# Tuning a nanobody against an XRE family regulator

The target is an XRE family transcriptional regulator from Nocardioides.

Target sequence: MATPEHVLMSDAIFLSMSGEGRRLRERADVSVPEVAAAAGTDVLTLLRWETGQVLPSGSQSMDWARVVHVLRCREPASHDALDGSCPCS

Starting nanobody, numbered sequentially: QVQLVESGGGLVQAGGSLRLSCAASGITSSITNEGWYRQAPGKERELVAGIHIGNGYTYYADSVKGRFTISRDNAKNTVYLQMNSLKPEDTAVYYCAAYRDTGGYERYWGQGTQVTVSS

The two are predicted to dock like this:
């Protein structure tokens, strides 16, 4: 069952605001360039999203929202940490 | 420019309640998200609660879930943090933040308001 896009976007925005987007990537041991490529964006934009200096918006940021959703769903203990569904298991 | 002014902080006993307010003025029509952060001495500032203005979705840090509630009065451009069942570990300076969509989102901070919870 796929998570609706508006939920994915809201989750990404709060991962940005909290700084948890960066911590999630670091815990998954994935590099900044790898996530930037998967999200279809450049390294500088990704770093700004991860620190909350710039919030994700628009269709390009939807790809990042899906990337972080996948990374979050791979973590066994983190399914309960955000409001919203995590249907990955 | 956006100016954010927090109020409602103070000294309260453990188990008590406080309600923080953050009034936004200036160019407020482009604010898309607001949040309450806190910073205890020697610690980094952390997001406690957030709200997306357009859809009303909220976020809470695990440490405050069930005790804190964020809400917004859109007519007054004011965001609130209702803090119940306060604990000494909630002691911090609480900051309001707002994000404007100006083609490259800008984050604005208020001056902060001290919350002190005594045992």
């Amino acid at each position: 069952m796929a998570t609706p896009e508006h939920v994915l976007m809201s989750d990404a925005i709060f991962l940005s605001m909290s700084g948890e987007g960066r911590r999630l990537r670091e815990r998954a041991d994935v590099s900044v360039p790898e996530v930037a490529a998967a999200a279809g964006t450049d390294v500088l934009t990704l770093l700004r999203w991860e620190t909350g200096q710039v919030l994700p918006s628009g269709s390009q940021s939807m790809d990042w929202a899906r990337v972080v959703h996948v990374l979050r769903c791979r973590e066994p203990a983190s399914h309960d940490a955000l409001d919203g569904s995590c249907p990955c298991s | 420019q956006v100016q954010l002014v927090e109020s409602g902080g103070g000294l309260v006993q453990a188990g008590g309640s406080l309600r923080l307010s953050c009034a936004a003025s200036g160019i407020t029509s482009s604010i898309t998200n607001e949040g309450w952060y806190r910073q205890a001495p020697g610690k980094e500032r952390e997001l406690v609660a957030g709200i997306h203005i357009g859809n009303g979705y909220t976020y809470y840090a695990d440490s405050v879930k069930g005790r804190f509630t964020i809400s917004r009065d859109n007519a007054k451009n004011t965001v609130y943090l209702q803090m119940n069942s306060l604990k000494p570990e909630d002691t911090a300076v609480y900051y309001c933040a707002a994000y404007r969509d100006t083609g490259g989102y800008e984050r604005y901070w208020g001056q902060g308001t001290q919350v002190t919870v005594s045992s």

Every structure and outcome here is a computed prediction, not a laboratory measurement.

## The aromatics of CDR2 and CDR3

Problem: What does Y99F/Y105F do in CDR3?

Solution: Predicted affinity falls sharply. Both tyrosines pack against target Leu55, and Tyr99 also against Met17, but the mutant has no reliable binding pose. Phenylalanine lacks only the hydroxyl, so these packing contacts don't explain the loss.

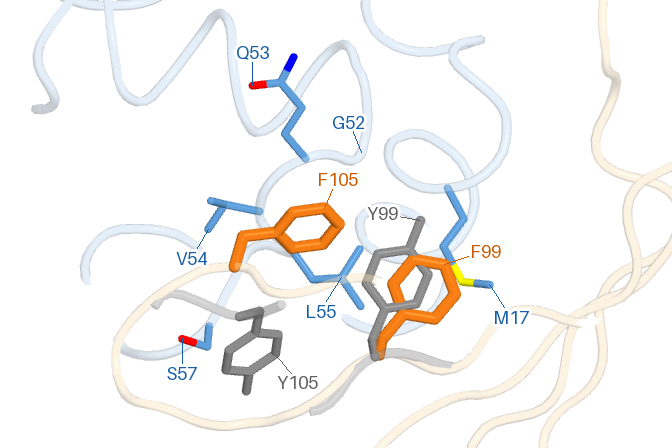
Y99F/Y105F overlaid on the baseline pose near target Met17 and Leu55, with old side chains gray, new ones orange and target residues blue. In every panel, a dashed line is a polar contact in that particular model; the description keeps to bonds found in a majority of the models.

Problem: How does N55D/Y57N/Y59W fare in CDR2?

Solution: It ranks better and becomes the baseline. Asn57 takes over Asn55's hydrogen bond to target Ser10, giving up Tyr57's contacts with His6 and Val7. Trp59 keeps target Phe14 and also reaches Ser18. Its broader ring may help, though the mutations aren't tested separately.

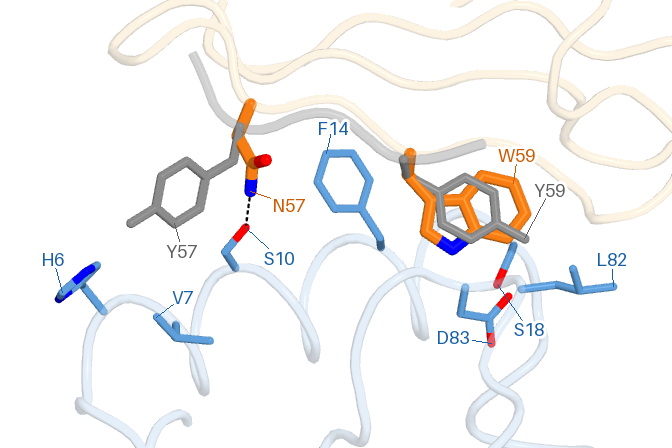
Y57N and Y59W beside target Ser10, Phe14 and Ser18.

Problem: What about G50T/W59H/Y105L?

Solution: Predicted binding is greatly reduced. Thr50 packs against target Met17, and Leu105 trades Val54 for Leu55 and Ser57, with a backbone hydrogen bond to Leu55. However, the smaller His59 loses target Ser18, Asn57 loses Ser10, and Asn33 loses Met17. Those losses may outweigh the gains.

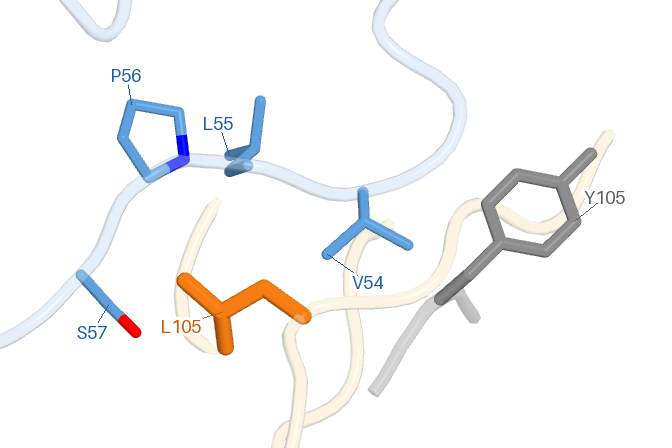
Y105L near target Val54, Leu55 and Ser57, with the old binder overlaid on the new pose.

## The faces toward Ser10, Met17 and Gly52

Problem: How does E34K/N57Y/G104A compare, with one mutation in each CDR?

Solution: It ranks worse. Tyr57 rests against target Ser10 without asparagine's hydrogen bond, a plausible cost. Lys34 only grazes target Met17, as glutamate does, and Ala104 loses glycine's faint contact with Val54.

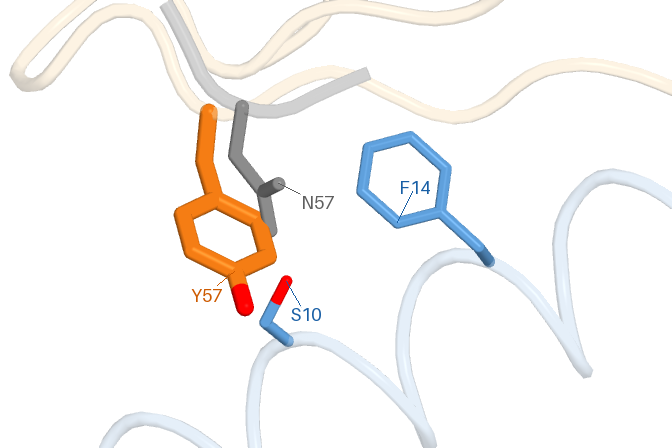
N57Y beside target Ser10 and Phe14.

Problem: What follows from W59Y/Y105V/R107D?

Solution: The mutant is predicted to bind far more weakly, with no dependable pose. Baseline Arg107 hydrogen-bonds to the backbone of target Gly52, and a short, acidic aspartate may be a poor substitute. The rings facing target Phe14 and Val54 also shrink or vanish, so blame is uncertain.

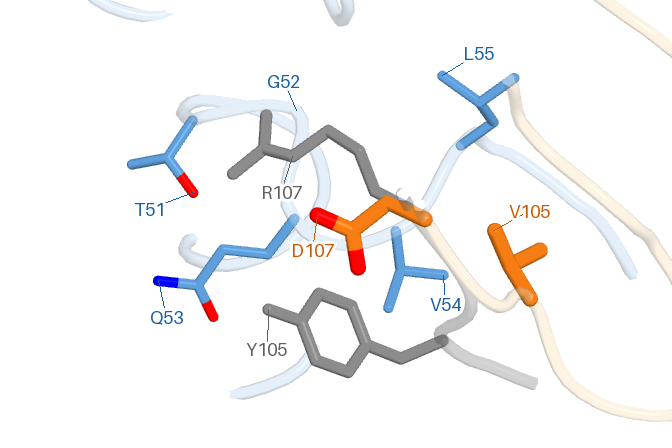
Y105V/R107D overlaid on the baseline pose near target Gly52 and Val54.

Problem: What happens with E34F/Y99T, in CDR1 and CDR3?

Solution: The pair is predicted to destabilize the complex severely, leaving no trustworthy pose. In this baseline, Tyr99 packs against target Met17, Gly52 and Leu55 and hydrogen-bonds to the Gly52 backbone. Threonine is probably too short to span that surface.

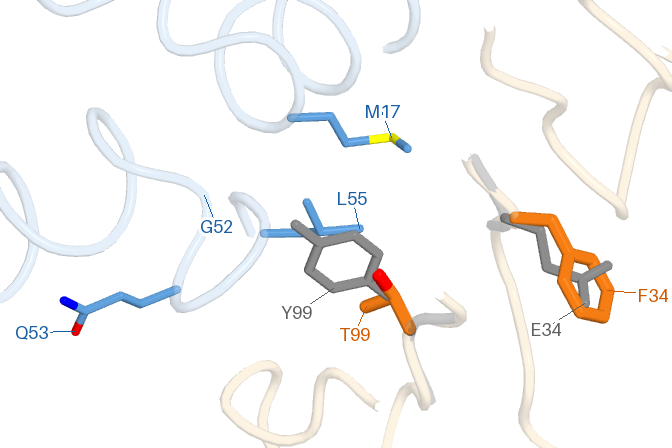
E34F/Y99T overlaid on the baseline pose near target Met17, Gly52 and Leu55.

Problem: And E34Y/Y99R?

Solution: Predicted affinity drops steeply, and the pose is unresolved. Arginine has reach, but puts a charge where Tyr99's ring meets the target's nonpolar Met17 and Leu55. The bulky Tyr34 could also contribute.

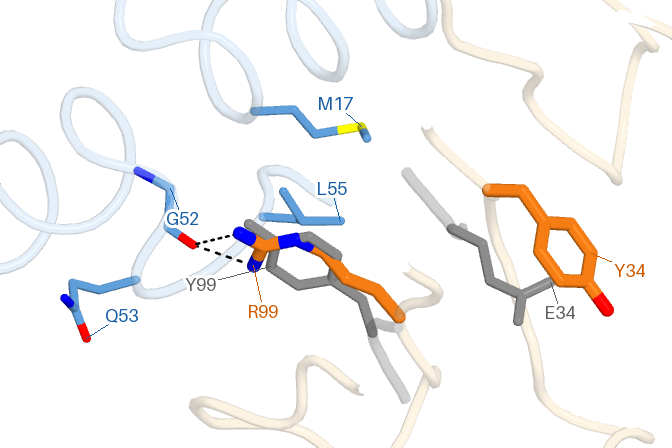
E34Y/Y99R near target Met17, Gly52 and Leu55.

Problem: Where does E34D/W59Y/Y99K land?

Solution: It ranks far worse, without a credible pose. The change at 34 is conservative, and the starting design accommodates Tyr59. That points toward Lys99, whose flexible, charged chain poorly imitates a ring against target Met17 and Leu55.

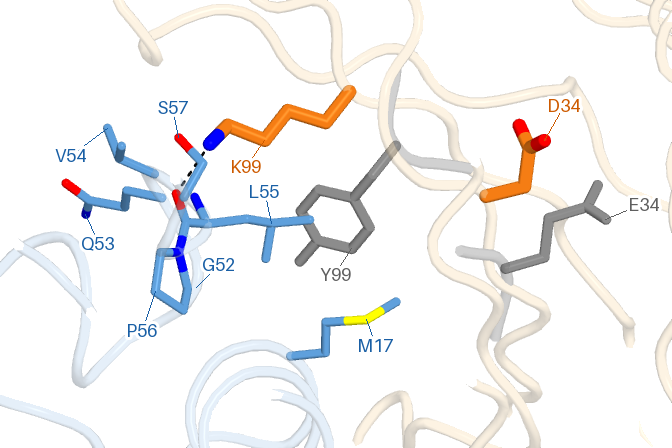
E34D/Y99K near target Met17, Gly52 and Leu55.

## The Phe14 patch and the Leu55 loop

Problem: What does W59T/Y105W do?

Solution: Predicted binding is reduced. Trp105 extends tyrosine's packing on target Val54 to Leu55 and Ser57. Meanwhile, Thr59 keeps target Phe14 but loses Ser18, and Asn57 loses its bond to Ser10. Extra CDR3 packing apparently cannot offset the thinner CDR2 contact.

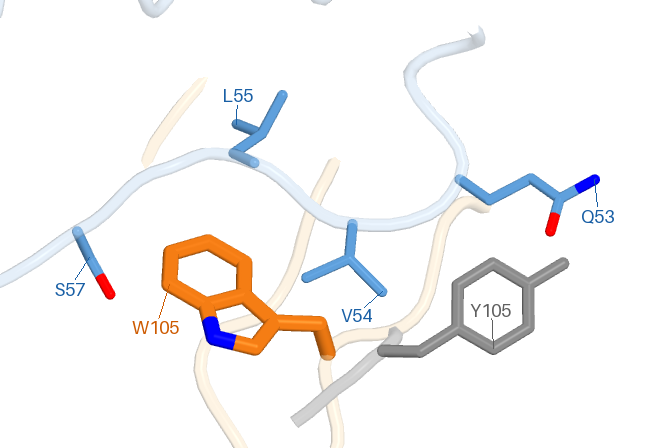
Y105W beside target Val54, Leu55 and Ser57.

Problem: How does H52S/D101E fare, in CDR2 and CDR3?

Solution: Predicted affinity rises, making this the new baseline. The contacts don't explain why. Ser52 only brushes target Phe14, as histidine does, neither acid at 101 holds a steady contact, and Asn33 stops packing against target Met17.

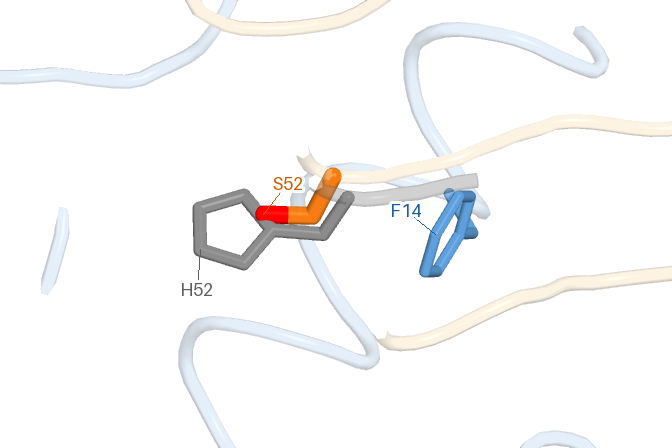
H52S beside target Phe14.

Problem: What comes of R100S/Y105R in CDR3?

Solution: The mutant is predicted to bind more tightly and is carried forward. Tyr105 packs along target Val54, Leu55 and Ser57. Arg105 keeps the latter two, adds a backbone-to-backbone hydrogen bond with Leu55, and bonds to the Pro56 backbone. Arg107 gains a backbone pairing with target Gln53.

Arginine's long stem and hydrogen-bond donors seem well suited to this loop's exposed backbone. Position 100 makes no steady contact either way, but R100S could help indirectly.

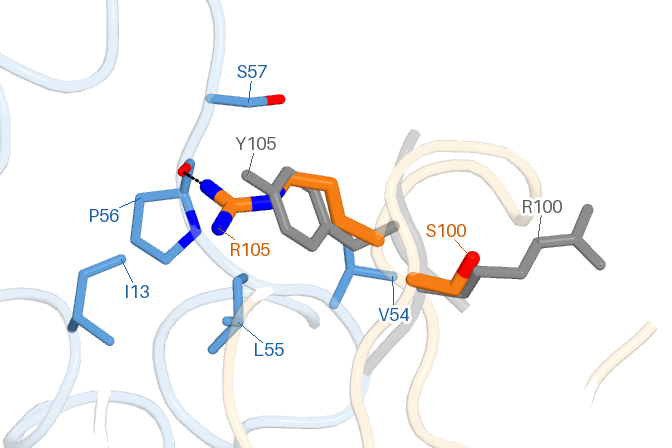
R100S/Y105R with target Leu55, Pro56 and Ser57.

Problem: What is the effect of G50Y/G104S?

Solution: Predicted affinity falls sharply. Tyr50 packs against target Phe14, which glycine only grazes, while Ser104 has no steady contact. Asn57 loses its bond to target Ser10, and Arg105 loses both bond and packing at Leu55. The added bulk may shift the whole binder.

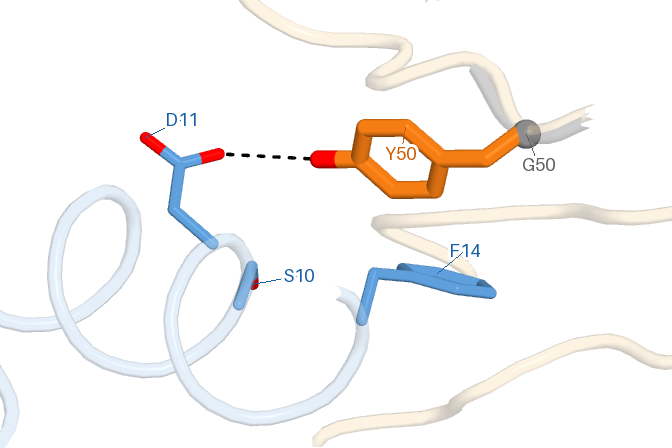
G50Y near target Ser10, Asp11 and Phe14, with the old binder overlaid on the new pose.

Problem: How does E34M/W59Y/R105Y rank?

Solution: Far worse, with no reliable pose. It gives up the tryptophan covering target Phe14 and Ser18 and the arginine bonded to Pro56. Both tyrosines occur in the starting design, however, so Met34 or the changed surroundings may matter too.

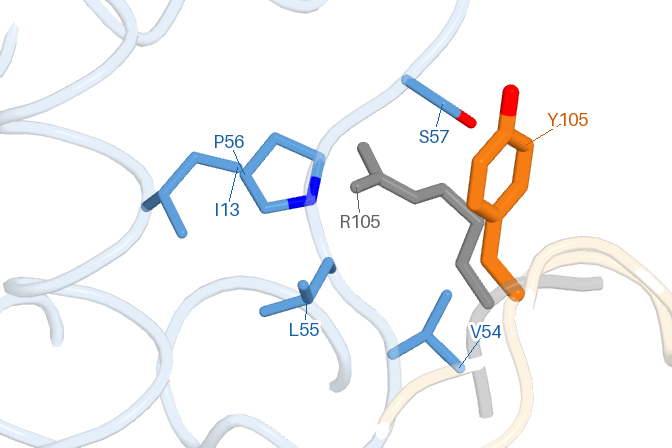
R105Y overlaid on the baseline pose near target Leu55, Pro56 and Ser57.

Problem: What about G35H/R105K, in CDR1 and CDR3?

Solution: Predicted binding is greatly reduced, and no convincing pose emerges. Lysine keeps the charge but may not reproduce arginine's bonding to the target loop. Histidine could also crowd the spot where Gly35 skims target Met17.

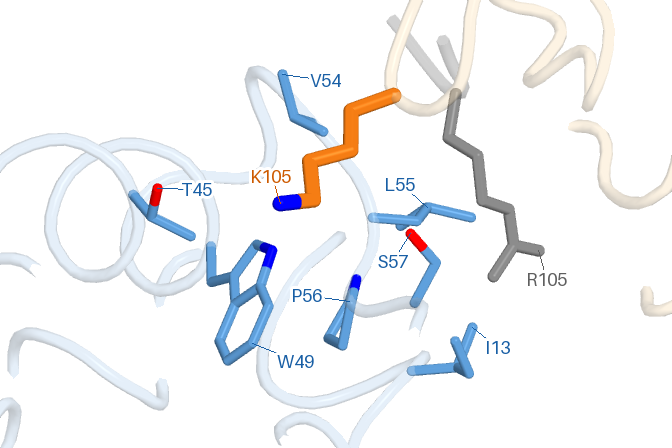
R105K overlaid on the baseline pose near target Leu55, Pro56 and Ser57.

Problem: What does N57I/W59Q/Y99W do across CDR2 and CDR3?

Solution: It is predicted to destabilize the complex substantially. Ile57 and Gln59 lose their hold on target Ser10, Phe14 and Ser18. Trp99 packs against target Met17 and bonds to its backbone but leaves Gly52 and Leu55, while Arg105 loses its Leu55 packing and Pro56 bond. Both ends of the interface appear to loosen.

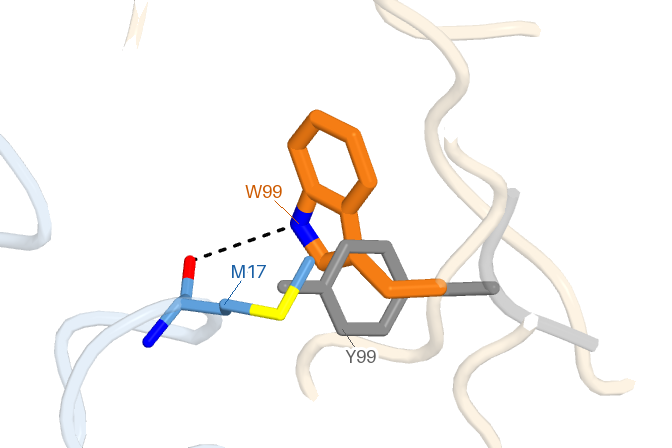
Y99W beside target Met17, with the old binder overlaid on the new pose.

Problem: How does G50A/S52A/E106R compare?

Solution: It ranks far worse, and its pose is uncertain. The original residues only skim the target, at Phe14, Met17, Gln53 and Val54, so lost contacts explain little. Crowding at 50 or the charge reversal at 106 might be responsible.

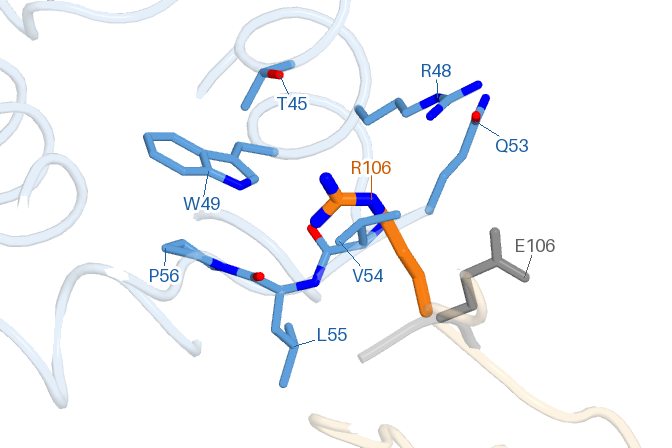
E106R overlaid on the baseline pose near target Arg48, Gln53 and Val54.

Problem: What happens with G50N/R105V?

Solution: The mutant is predicted to bind much more weakly. Asn50 packs against target Met17, but Asn57 loses Ser10 and Trp59 loses Ser18. The short Val105 merely grazes the target loop, without arginine's hydrogen bonds. Either mutation could drive the decline.

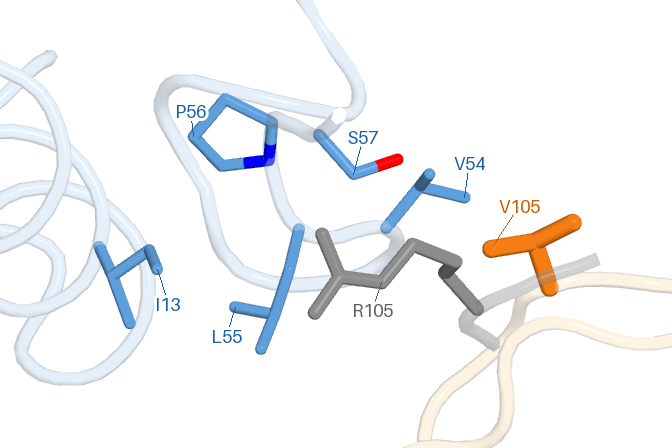
R105V beside target Val54, Leu55 and Pro56.

## The whole interface

The best design carries H52S/N55D/Y57N/Y59W/R100S/D101E/Y105R. It ranks far better than the start, and its interface is predicted with confidence.

Final sequence: QVQLVESGGGLVQAGGSLRLSCAASGITSSITNEGWYRQAPGKERELVAGISIGDGNTWYADSVKGRFTISRDNAKNTVYLQMNSLKPEDTAVYYCAAYSETGGRERYWGQGTQVTVSS

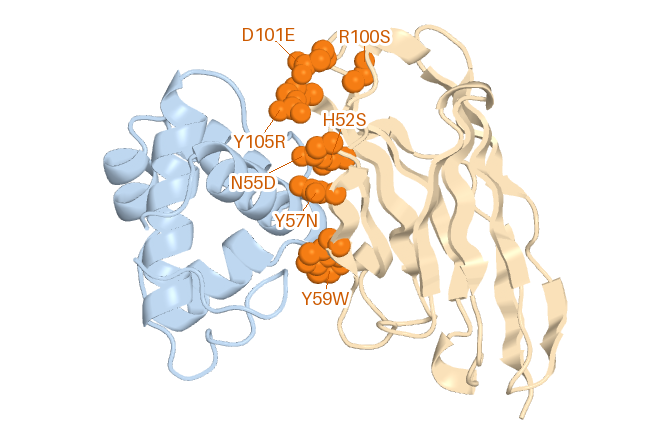
The final complex, with the target pale blue, the binder pale orange and side chains that differ from the start as orange spheres.

On the target's helical face, the predictions favor a small hydrogen-bonding residue, Asn57, at Ser10 and a broad ring, Trp59, over Phe14 and Ser18. Framework residues contribute too: Leu47 packs against target Met17 and Ser18, and Tyr37 bonds to the Met17 backbone.

At the target's loop, they favor Tyr99 bridging Met17, Gly52 and Leu55, with Asn33 also against Leu55. Arg105 and Arg107 supply packing and hydrogen bonds to the target backbone at Gly52, Gln53, Leu55 and Pro56.

The predictions disfavor replacing binder Tyr99, Gly50 or Glu34, shrinking Trp59, and gaining local packing at the cost of the Ser10 bond. Every mutant carries several mutations, so these preferences remain inferences from combinations.